The target is NrdH-redoxin from Bacillota, possibly a single domain of it: MAHKVEVYVQPGCADCRQAEEFLRELGIPFESYDVTADPEAYDRLVNRYESRVTATVVIDGQVFRGFGRNREAIARALQD

The starting antibody Fv: VH: DVQLKQSGPGLVQPSQSLSITCTVSGFSLTSYDVHWVRQSPGKGLEWLGVIDGYGETDYNAAFISRLTISKDNSKSQVFFKMNSLQANDTGIYYCGREDSVDIEAYWGQGTSVTVSS VL: DIQMTQTTSSLSASLGDRVTISCRASQDILDFLNWYQQKPDGTVKLLIYYADDLISGVPSRFSGSGSGTDYSLTISNLEQEDIATYFCQQNFGEPYTFGGGTKLEIK

Predicted structure:
């Protein structure tokens, strides 16, 4: 199944690099938003998704705050 | 539960290398980043670099020519090596893991390093 | 690199006082600002994350505020165990830089 996947990132964020590498290795298309350069992405992160954390991964509207600690849950969400 | 324990020599001669081992428990090195920070009298606290779960590193540009961070996931160990130490590298060196999701941070006990002149 | 400035290097106050420690960033850091406490024995503890989020177990007399380039740590009802040096740190972008620290002493 195709998923709508968004990743909210900032420059120099190691968790963010891990998130993107993980998705690329799985061949999962995703949109990456640099919250330090994109005010609308920052607003979505903080206000829509109620997150203060990068990486934040959003899969079909489900919010995962932090990648490394959610790796298994993210993998499960992508297998549906 | 989460602990980071540091070992390594405390006295270093000028132009020699510093090696510190950070042994972690309570978490997997494949799931979390480990950062290195030092505190010196002349420059206060300085972020030195990070190694991520995949083993990729980012370094502070001021240290990149002489700093190597590596790890052994199976031994739960992160290795810090810095070459060409000078007197102004004297300070306390820390490894740490930040946990921004639970709003927690875990630092090692620090390694006091003296570079004799 | 983003410069973090704590203009007050040392502060002396009485038990029960309210103290405020200031931190200024050389650019907007979008609230990616942490506060650390270093006790005299050298132990370092994170107090505040994302400008105003208290770390679990930190007493409520500690609070963070600010935005953009200007941030503050406030300690209300100062206690003896609050003797420490307080550092701000930005985690907006690498290298994650620290302020010079503010040493708090009790009269």
């Amino acid at each position: 199944m195709a998923h709508k996947v968004e990743v909210y990132v900032q420059p120099g964020c190691a968790d963010c690099r891990q998130a993107e590498e993980f998705l690329r290795e799985l061949g999962i298309p995703f949109e990456s938003y640099d919250v330090t350069a994109d005010p609308e992405a920052y607003d979505r992160l903080v206000n829509r998704y109620e997150s203060r954390v990068t990486a934040t991964v959003v899969i079909d509207g489900q919010v995962f705050r932090g990648f490394g600690r959610n790796r298994e849950a993210i993998a499960r969400a992508l297998q549906d | 539960d989460v602990q980071l324990k540091q070992s390594g020599p405390g006295l270093v001669q000028p132009s020699q290398s510093l090696s510190i081992t950070c042994t972690v428990s309570g978490f997997s090195l494949t799931s979390y980043d480990v950062h290195w920070v030092r505190q010196s009298p002349g420059k206060g606290l300085e972020w030195l670099g990070v190694i991520d779960g995949y083993g990729e590193t980012d370094y502070n540009a001021a240290f990149i020519s002489r700093l190597t961070i590596s790890k052994d996931n199976s031994k739960s160990q992160v290795f810090f090596k810095m070459n060409s130490l000078q007197a102004n590298d004297t300070g306390i060196y820390y490894c740490g893991r930040e946990d921004s999701v639970d709003i927690e941070a875990y630092w090692g006990q620090g390694t006091s390093v003296t570079v004799s002149s | 690199d983003i410069q973090m400035t704590q203009t007050t290097s040392s502060l002396s106050a009485s038990l029960g006082d309210r103290v405020t420690i200031s931190c200024r960033a050389s650019q907007d850091i979008l609230d990616f600002l942490n506060w650390y406490q270093q006790k005299p024995d050298g132990t370092v503890k994170l107090l505040i994350y994302y400008a105003d989020d208290l770390i679990s177990g930190v007493p409520s007399r500690f609070s963070g505020s600010g935005s953009g380039t200007d941030y503050s740590l406030t300690i209300s009802n100062l206690e003896q165990e609050d003797i420490a040096t307080y550092f701000c740190q930005q985690n907006f972008g690498e290298p994650y830089t620290f302020g010079g620290g503010t040493k708090l002493e009790i009269k």

The heavy chain faces a target helix carrying R17, Q18 and E21 and reaches a loop at R69. The light chain covers target loops at Q10, G12, T36 and R52, plus helical Y42. Numbering is sequential along each chain. All structures and binding outcomes here are computed, not measured. Each candidate is compared with the parent, the best design so far.

The first candidate is light-chain D53→G/F92→L. D53 forms a salt bridge with target R52, while F92 rests on target T36 and hydrogen-bonds through its backbone to Q10. The pair scores far below the parent. No reliable pose emerges, so the loss could stem from the missing charge, the missing ring or both.

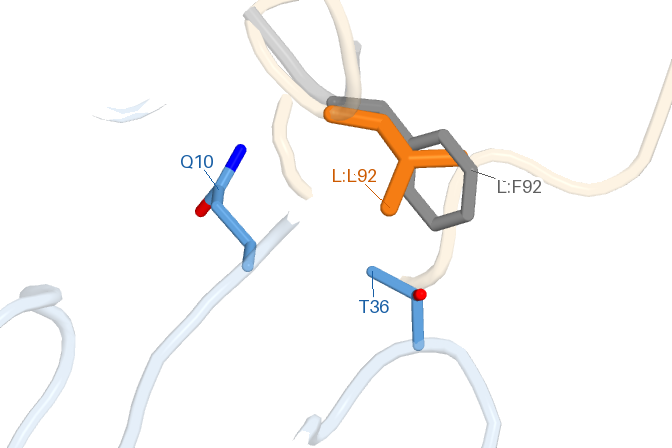
Light-chain F92→L near target Q10 and T36, with the old side chain gray, the new one orange and target residues blue. These views use one predicted model apiece and draw its polar contacts as dashes; only those that persist from model to model count as bonds in the text.

Light-chain D52→Q replaces the other aspartate paired with target R52. The score is essentially unchanged, and the parent stays. Glutamine finds no lasting contact, and the heavy-chain salt bridges to target R69 also lapse. Light-chain D53 may be enough to satisfy target R52.

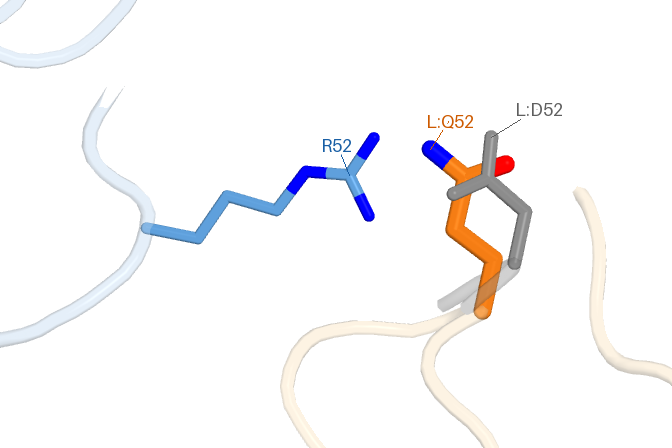
Light-chain D52→Q beside target R52.

Heavy-chain Y32→V/D33→S/Y54→F changes a tyrosine lying against target R69, an aspartate hydrogen-bonded to target Q18 and a tyrosine resting on that same glutamine. This candidate scores level with the parent and is not kept. The valine and serine only graze the target, while the phenylalanine covers target Q18 and E21, so gains and losses may cancel.

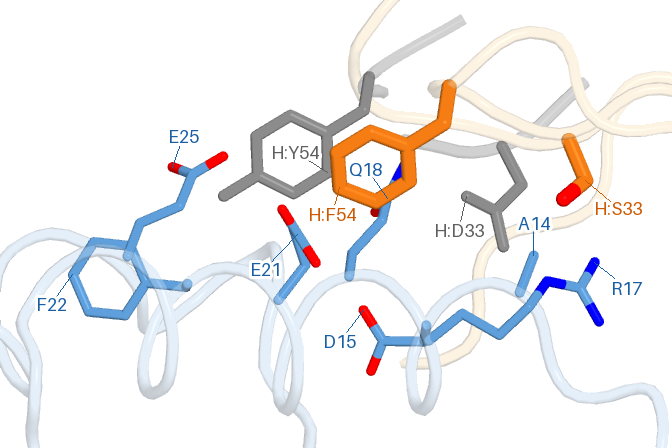
Heavy-chain Y54→F and D33→S along the target helix from A14 to E25.

Heavy-chain D33→Q changes only the hydrogen-bond partner of target Q18. It outperforms the parent in silico by a wide margin and takes its place. Glutamine packs against target A14 and D15, the heavy-chain S31 backbone bonds to target Q18, and heavy-chain Y54 now extends along the helix. A longer, neutral side chain probably fills the space without repelling target D15.

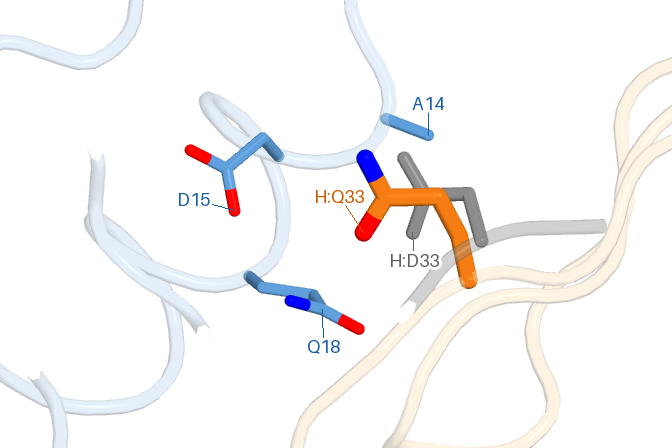
Heavy-chain D33→Q with target A14, D15 and Q18.

Next come heavy-chain Y32→E/Y54→K and light-chain D52→N. Y32 lies on target R69, and D52 pairs with target R52. Y54 spans target Q18, E21, F22 and E25, hydrogen-bonding to E25. The candidate falls far below the parent. Lysine forms a salt bridge with target E21, but the glutamate holds nothing and the asparagine only brushes target R52. Lost ring packing is a plausible cause, though no swap is isolated.

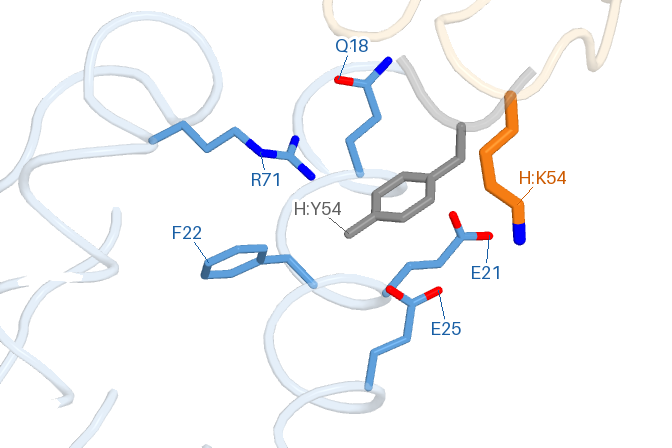
Heavy-chain Y54→K with target Q18, E21, F22, E25 and R71.

Heavy-chain D102→N with light-chain D31→G replaces one aspartate paired with target R69 and another that skims target Y42. Together they underperform badly in silico. Neither new residue keeps a steady contact. The lost charges or a glycine-loosened light-chain loop could be responsible.

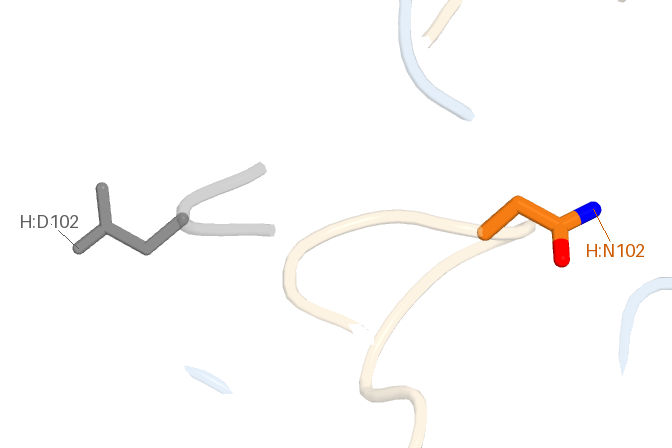
Heavy-chain D102→N, with the old binder laid onto the new pose and no target residue close enough to draw.

Light-chain D31→I/Y49→W alters the aspartate near target Y42 and a framework tyrosine resting on target V53. The result is far below the parent. Isoleucine packs on target Y42 and R52, but tryptophan makes no stable contact, and several heavy-chain contacts with the helix vanish. The added bulk may shift how the whole Fv sits.

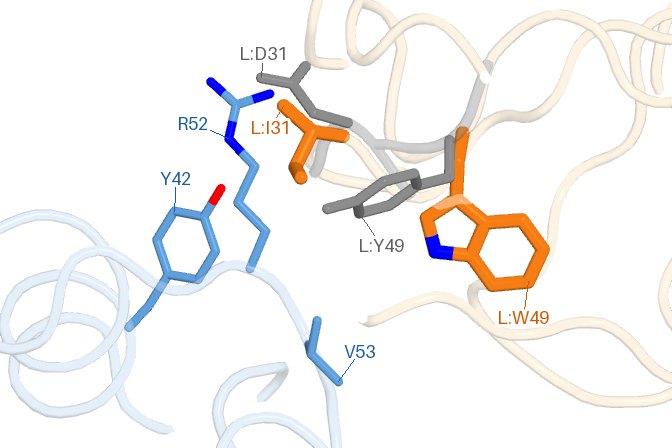
Light-chain D31→I/Y49→W with target Y42, R52 and V53.

Heavy-chain D99→G changes a CDR-H3 residue that has no steady target contact in this parent. It scores far lower. Glycine makes no contact either, and heavy-chain Y54 loses its bond to target E25. Local contacts do not explain the drop, though the aspartate may help shape the loop.

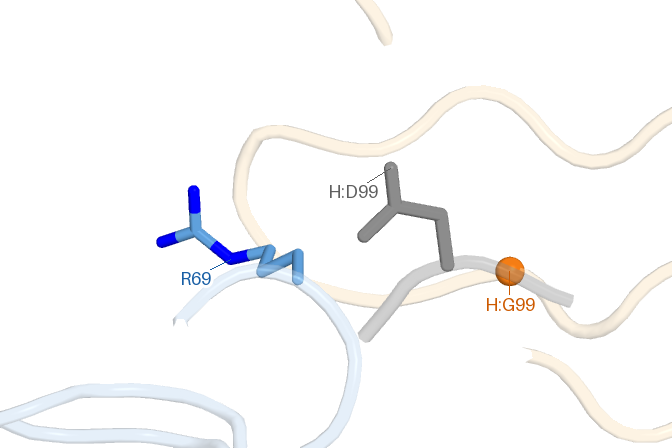
Heavy-chain D99→G near target R69.

Heavy-chain Y54→H replaces the ring spanning target Q18 to E25. In silico, it underperforms the parent by a large margin. Histidine touches only target Q18, and the heavy-chain S31 bond to that residue is lost. The smaller ring appears unable to cover this stretch of helix.

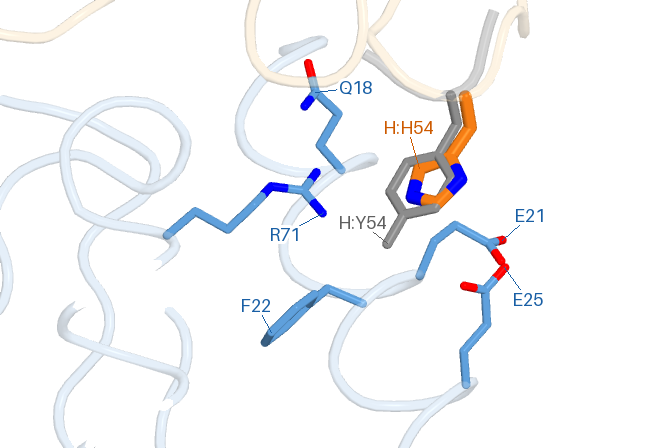
Heavy-chain Y54→H with target Q18, E21, F22, E25 and R71.

Light-chain Y49→H changes the framework ring on target V53, this time alone. The candidate scores below the parent. Histidine makes only glancing contact with target R52 and V53, and light-chain F32 leaves target Y42. Since tryptophan also loses the packing, tyrosine may be the size that fits.

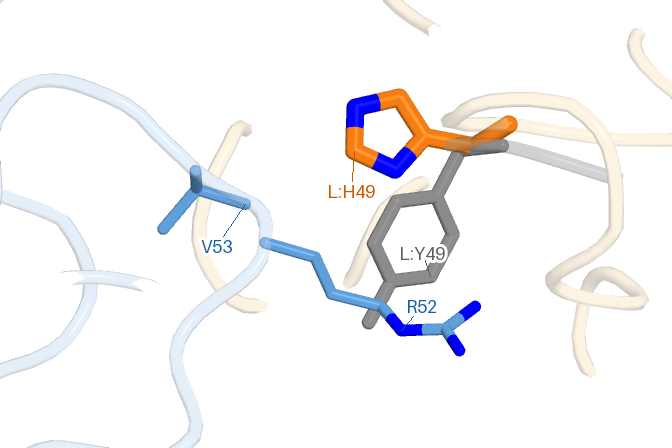
Light-chain Y49→H beside target R52 and V53.

Light-chain N91→F alters a CDR-L3 residue whose backbone bonds to target Q10. The score drops far below the parent's. That bond survives, but heavy-chain Q33 loses target A14, heavy-chain S31 loses Q18 and light-chain F32 loses Y42. A bulky ring here probably displaces neighboring loops.

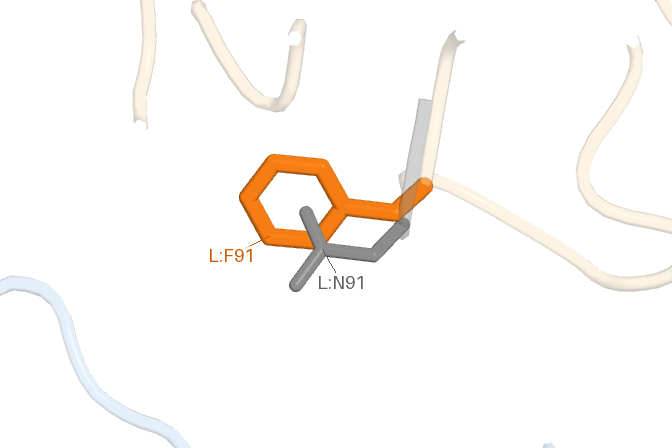
Light-chain N91→F, with no target residue close enough to draw.

Heavy-chain D99→E lengthens the CDR-H3 aspartate that lacks a steady target partner, keeping its charge. It underperforms heavily in silico. Glutamate finds no partner either, so contacts again offer no explanation. Taken with the glycine result, this suggests that aspartate's geometry matters, and charge alone is not enough.

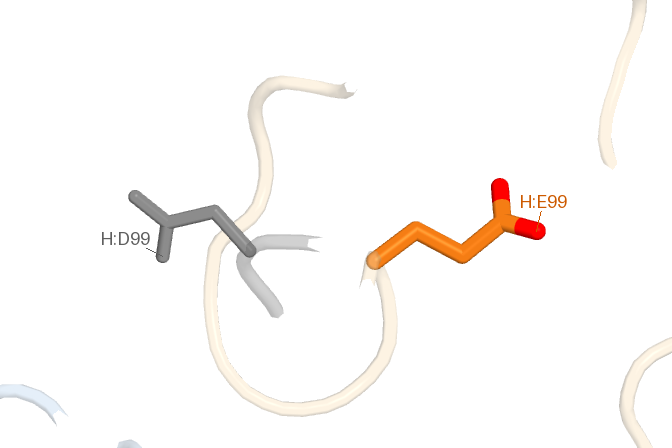
Heavy-chain D99→E, with the old binder laid onto the new pose and no target residue near enough to show.

Heavy-chain D58→M with light-chain E94→I replaces an acid paired with target R17 and another lying against target G12. The pair scores above the parent and is carried forward. Methionine packs on target G12 and R17, isoleucine stays on G12, and the heavy-chain V101 backbone gains a bond to target R69. Nonpolar side chains probably cover the glycine more cheaply than acids, which must shed water, but either swap could carry the gain.

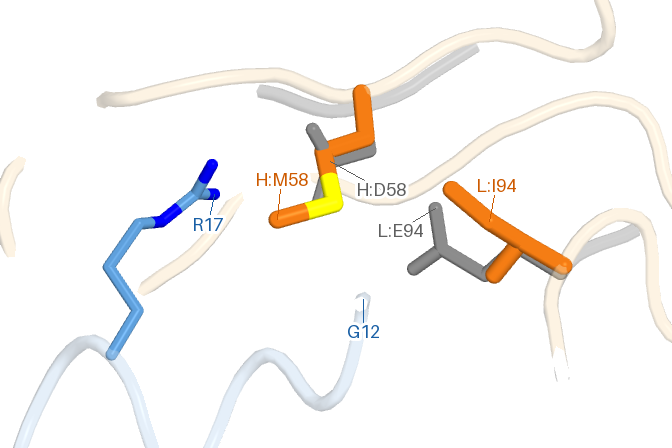
Heavy-chain D58→M and light-chain E94→I with target G12 and R17.

Heavy-chain T30→I/D102→S joins light-chain Y50→F. The T30 backbone bonds to target R71, and D102 now only grazes target R69. Y50 hydrogen-bonds to target Y42 and packs on R52. The candidate outperforms the parent in silico and replaces it. Phenylalanine nestles against target Y42, V46 and R52, while serine has no steady contact. The isoleucine backbone bonds to target Q18, and heavy-chain Q33 adds bonds to target D15 and Q18. These gains may outweigh heavy-chain V101 losing target R65 and R69, though no single swap can be credited.

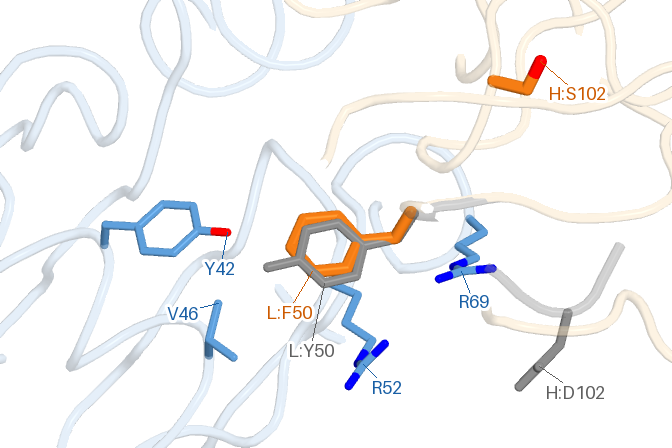
Light-chain Y50→F and heavy-chain D102→S with target Y42, V46, R52 and R69.

Heavy-chain E56→Y comes with light-chain F50→E/N91→Q. E56 and N91 make backbone hydrogen bonds with target R17 and Q10, respectively, and F50 sits among target Y42, V46 and R52. The combination scores below the parent. Tyrosine packs on target R17 and glutamine keeps the Q10 bond, but glutamate holds only R52. Putting a charge in place of the ring on target Y42 and V46 is one likely cost.

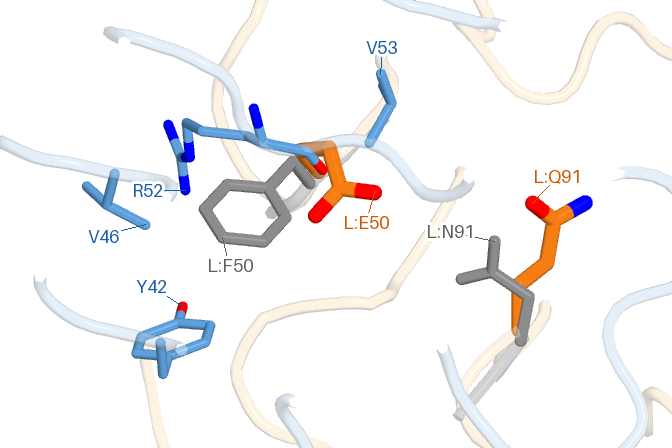
Light-chain F50→E/N91→Q with target Y42, V46, R52 and V53.

Heavy-chain Y54→K with light-chain I94→T changes the ring along the target helix and the isoleucine on target G12. This candidate underperforms in silico. Lysine forms salt bridges with target E21 and E25, but threonine hardly reaches G12, and nearby heavy-chain bonds to target D15 and Q18 disappear. Charge pairing seems a poor substitute for the ring's coverage, although the threonine may share the blame.

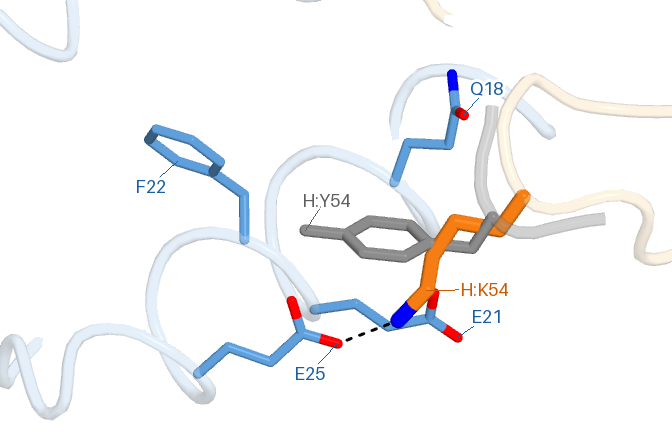
Heavy-chain Y54→K with target Q18, E21, F22 and E25.

Heavy-chain V50→Y enlarges a residue resting on target A14. It scores about even with the parent, which is retained. Tyrosine keeps that contact and hydrogen-bonds to target R17 and the G12 backbone, but heavy-chain M58 loses target G12 and A14. The two side chains seem to compete for the same surface.

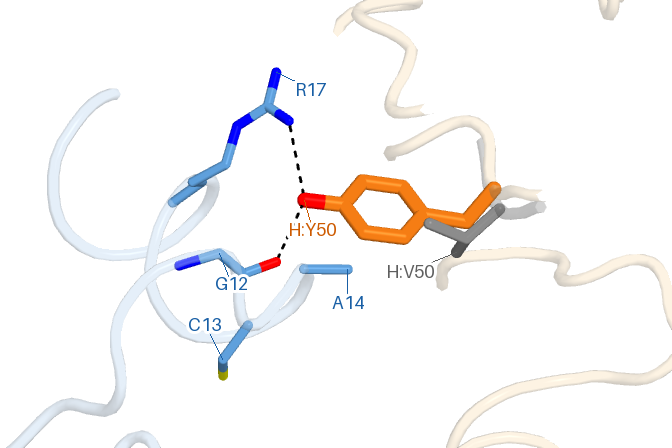
Heavy-chain V50→Y with target G12, C13, A14 and R17.

The best design carries heavy-chain T30→I/D33→Q/D58→M/D102→S and light-chain Y50→F/E94→I. It scores far above the start, with a confidently predicted interface.

Its sequence: VH: DVQLKQSGPGLVQPSQSLSITCTVSGFSLISYQVHWVRQSPGKGLEWLGVIDGYGETMYNAAFISRLTISKDNSKSQVFFKMNSLQANDTGIYYCGREDSVSIEAYWGQGTSVTVSS VL: DIQMTQTTSSLSASLGDRVTISCRASQDILDFLNWYQQKPDGTVKLLIYFADDLISGVPSRFSGSGSGTDYSLTISNLEQEDIATYFCQQNFGIPYTFGGGTKLEIK

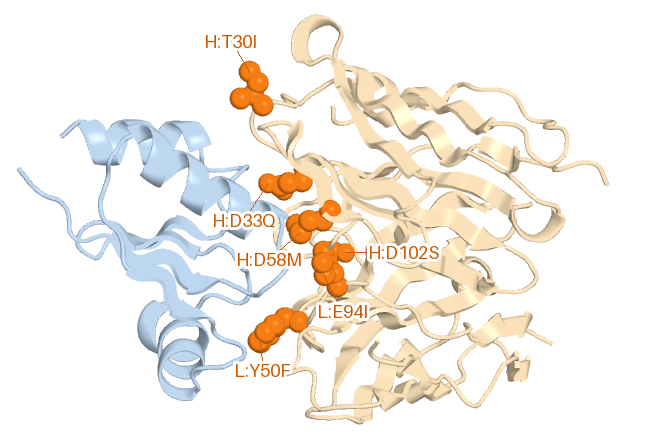
The final complex, with the target pale blue, the binder pale orange and side chains that differ from the start as orange spheres.

Along the target helix, the predictions favor glutamine at heavy-chain 33 against target A14, D15 and Q18, the clearest single gain. They also favor a large aromatic at heavy-chain 54, with tyrosine the best supported. Nonpolar residues at heavy-chain 58 and light-chain 94 suit the surface around target G12, and phenylalanine at light-chain 50 suits target Y42 and V46, though all three come from combined swaps.

The favored design keeps heavy-chain D52 on target R17, light-chain D53 on target R52, light-chain Y49, and the backbone bonds from light-chain N91 and F92 to target Q10. It also keeps heavy-chain D99, which again pairs with target R69 in the final model. The acids at light-chain 52 and heavy-chain 102 look dispensable.

The predictions argue against histidine or lysine at heavy-chain 54, glycine or glutamate at heavy-chain 99, histidine at light-chain 49 and a bulky ring at light-chain 91. Light-chain D31 is best left alone for now, since both candidates that change it score far lower, albeit alongside other swaps.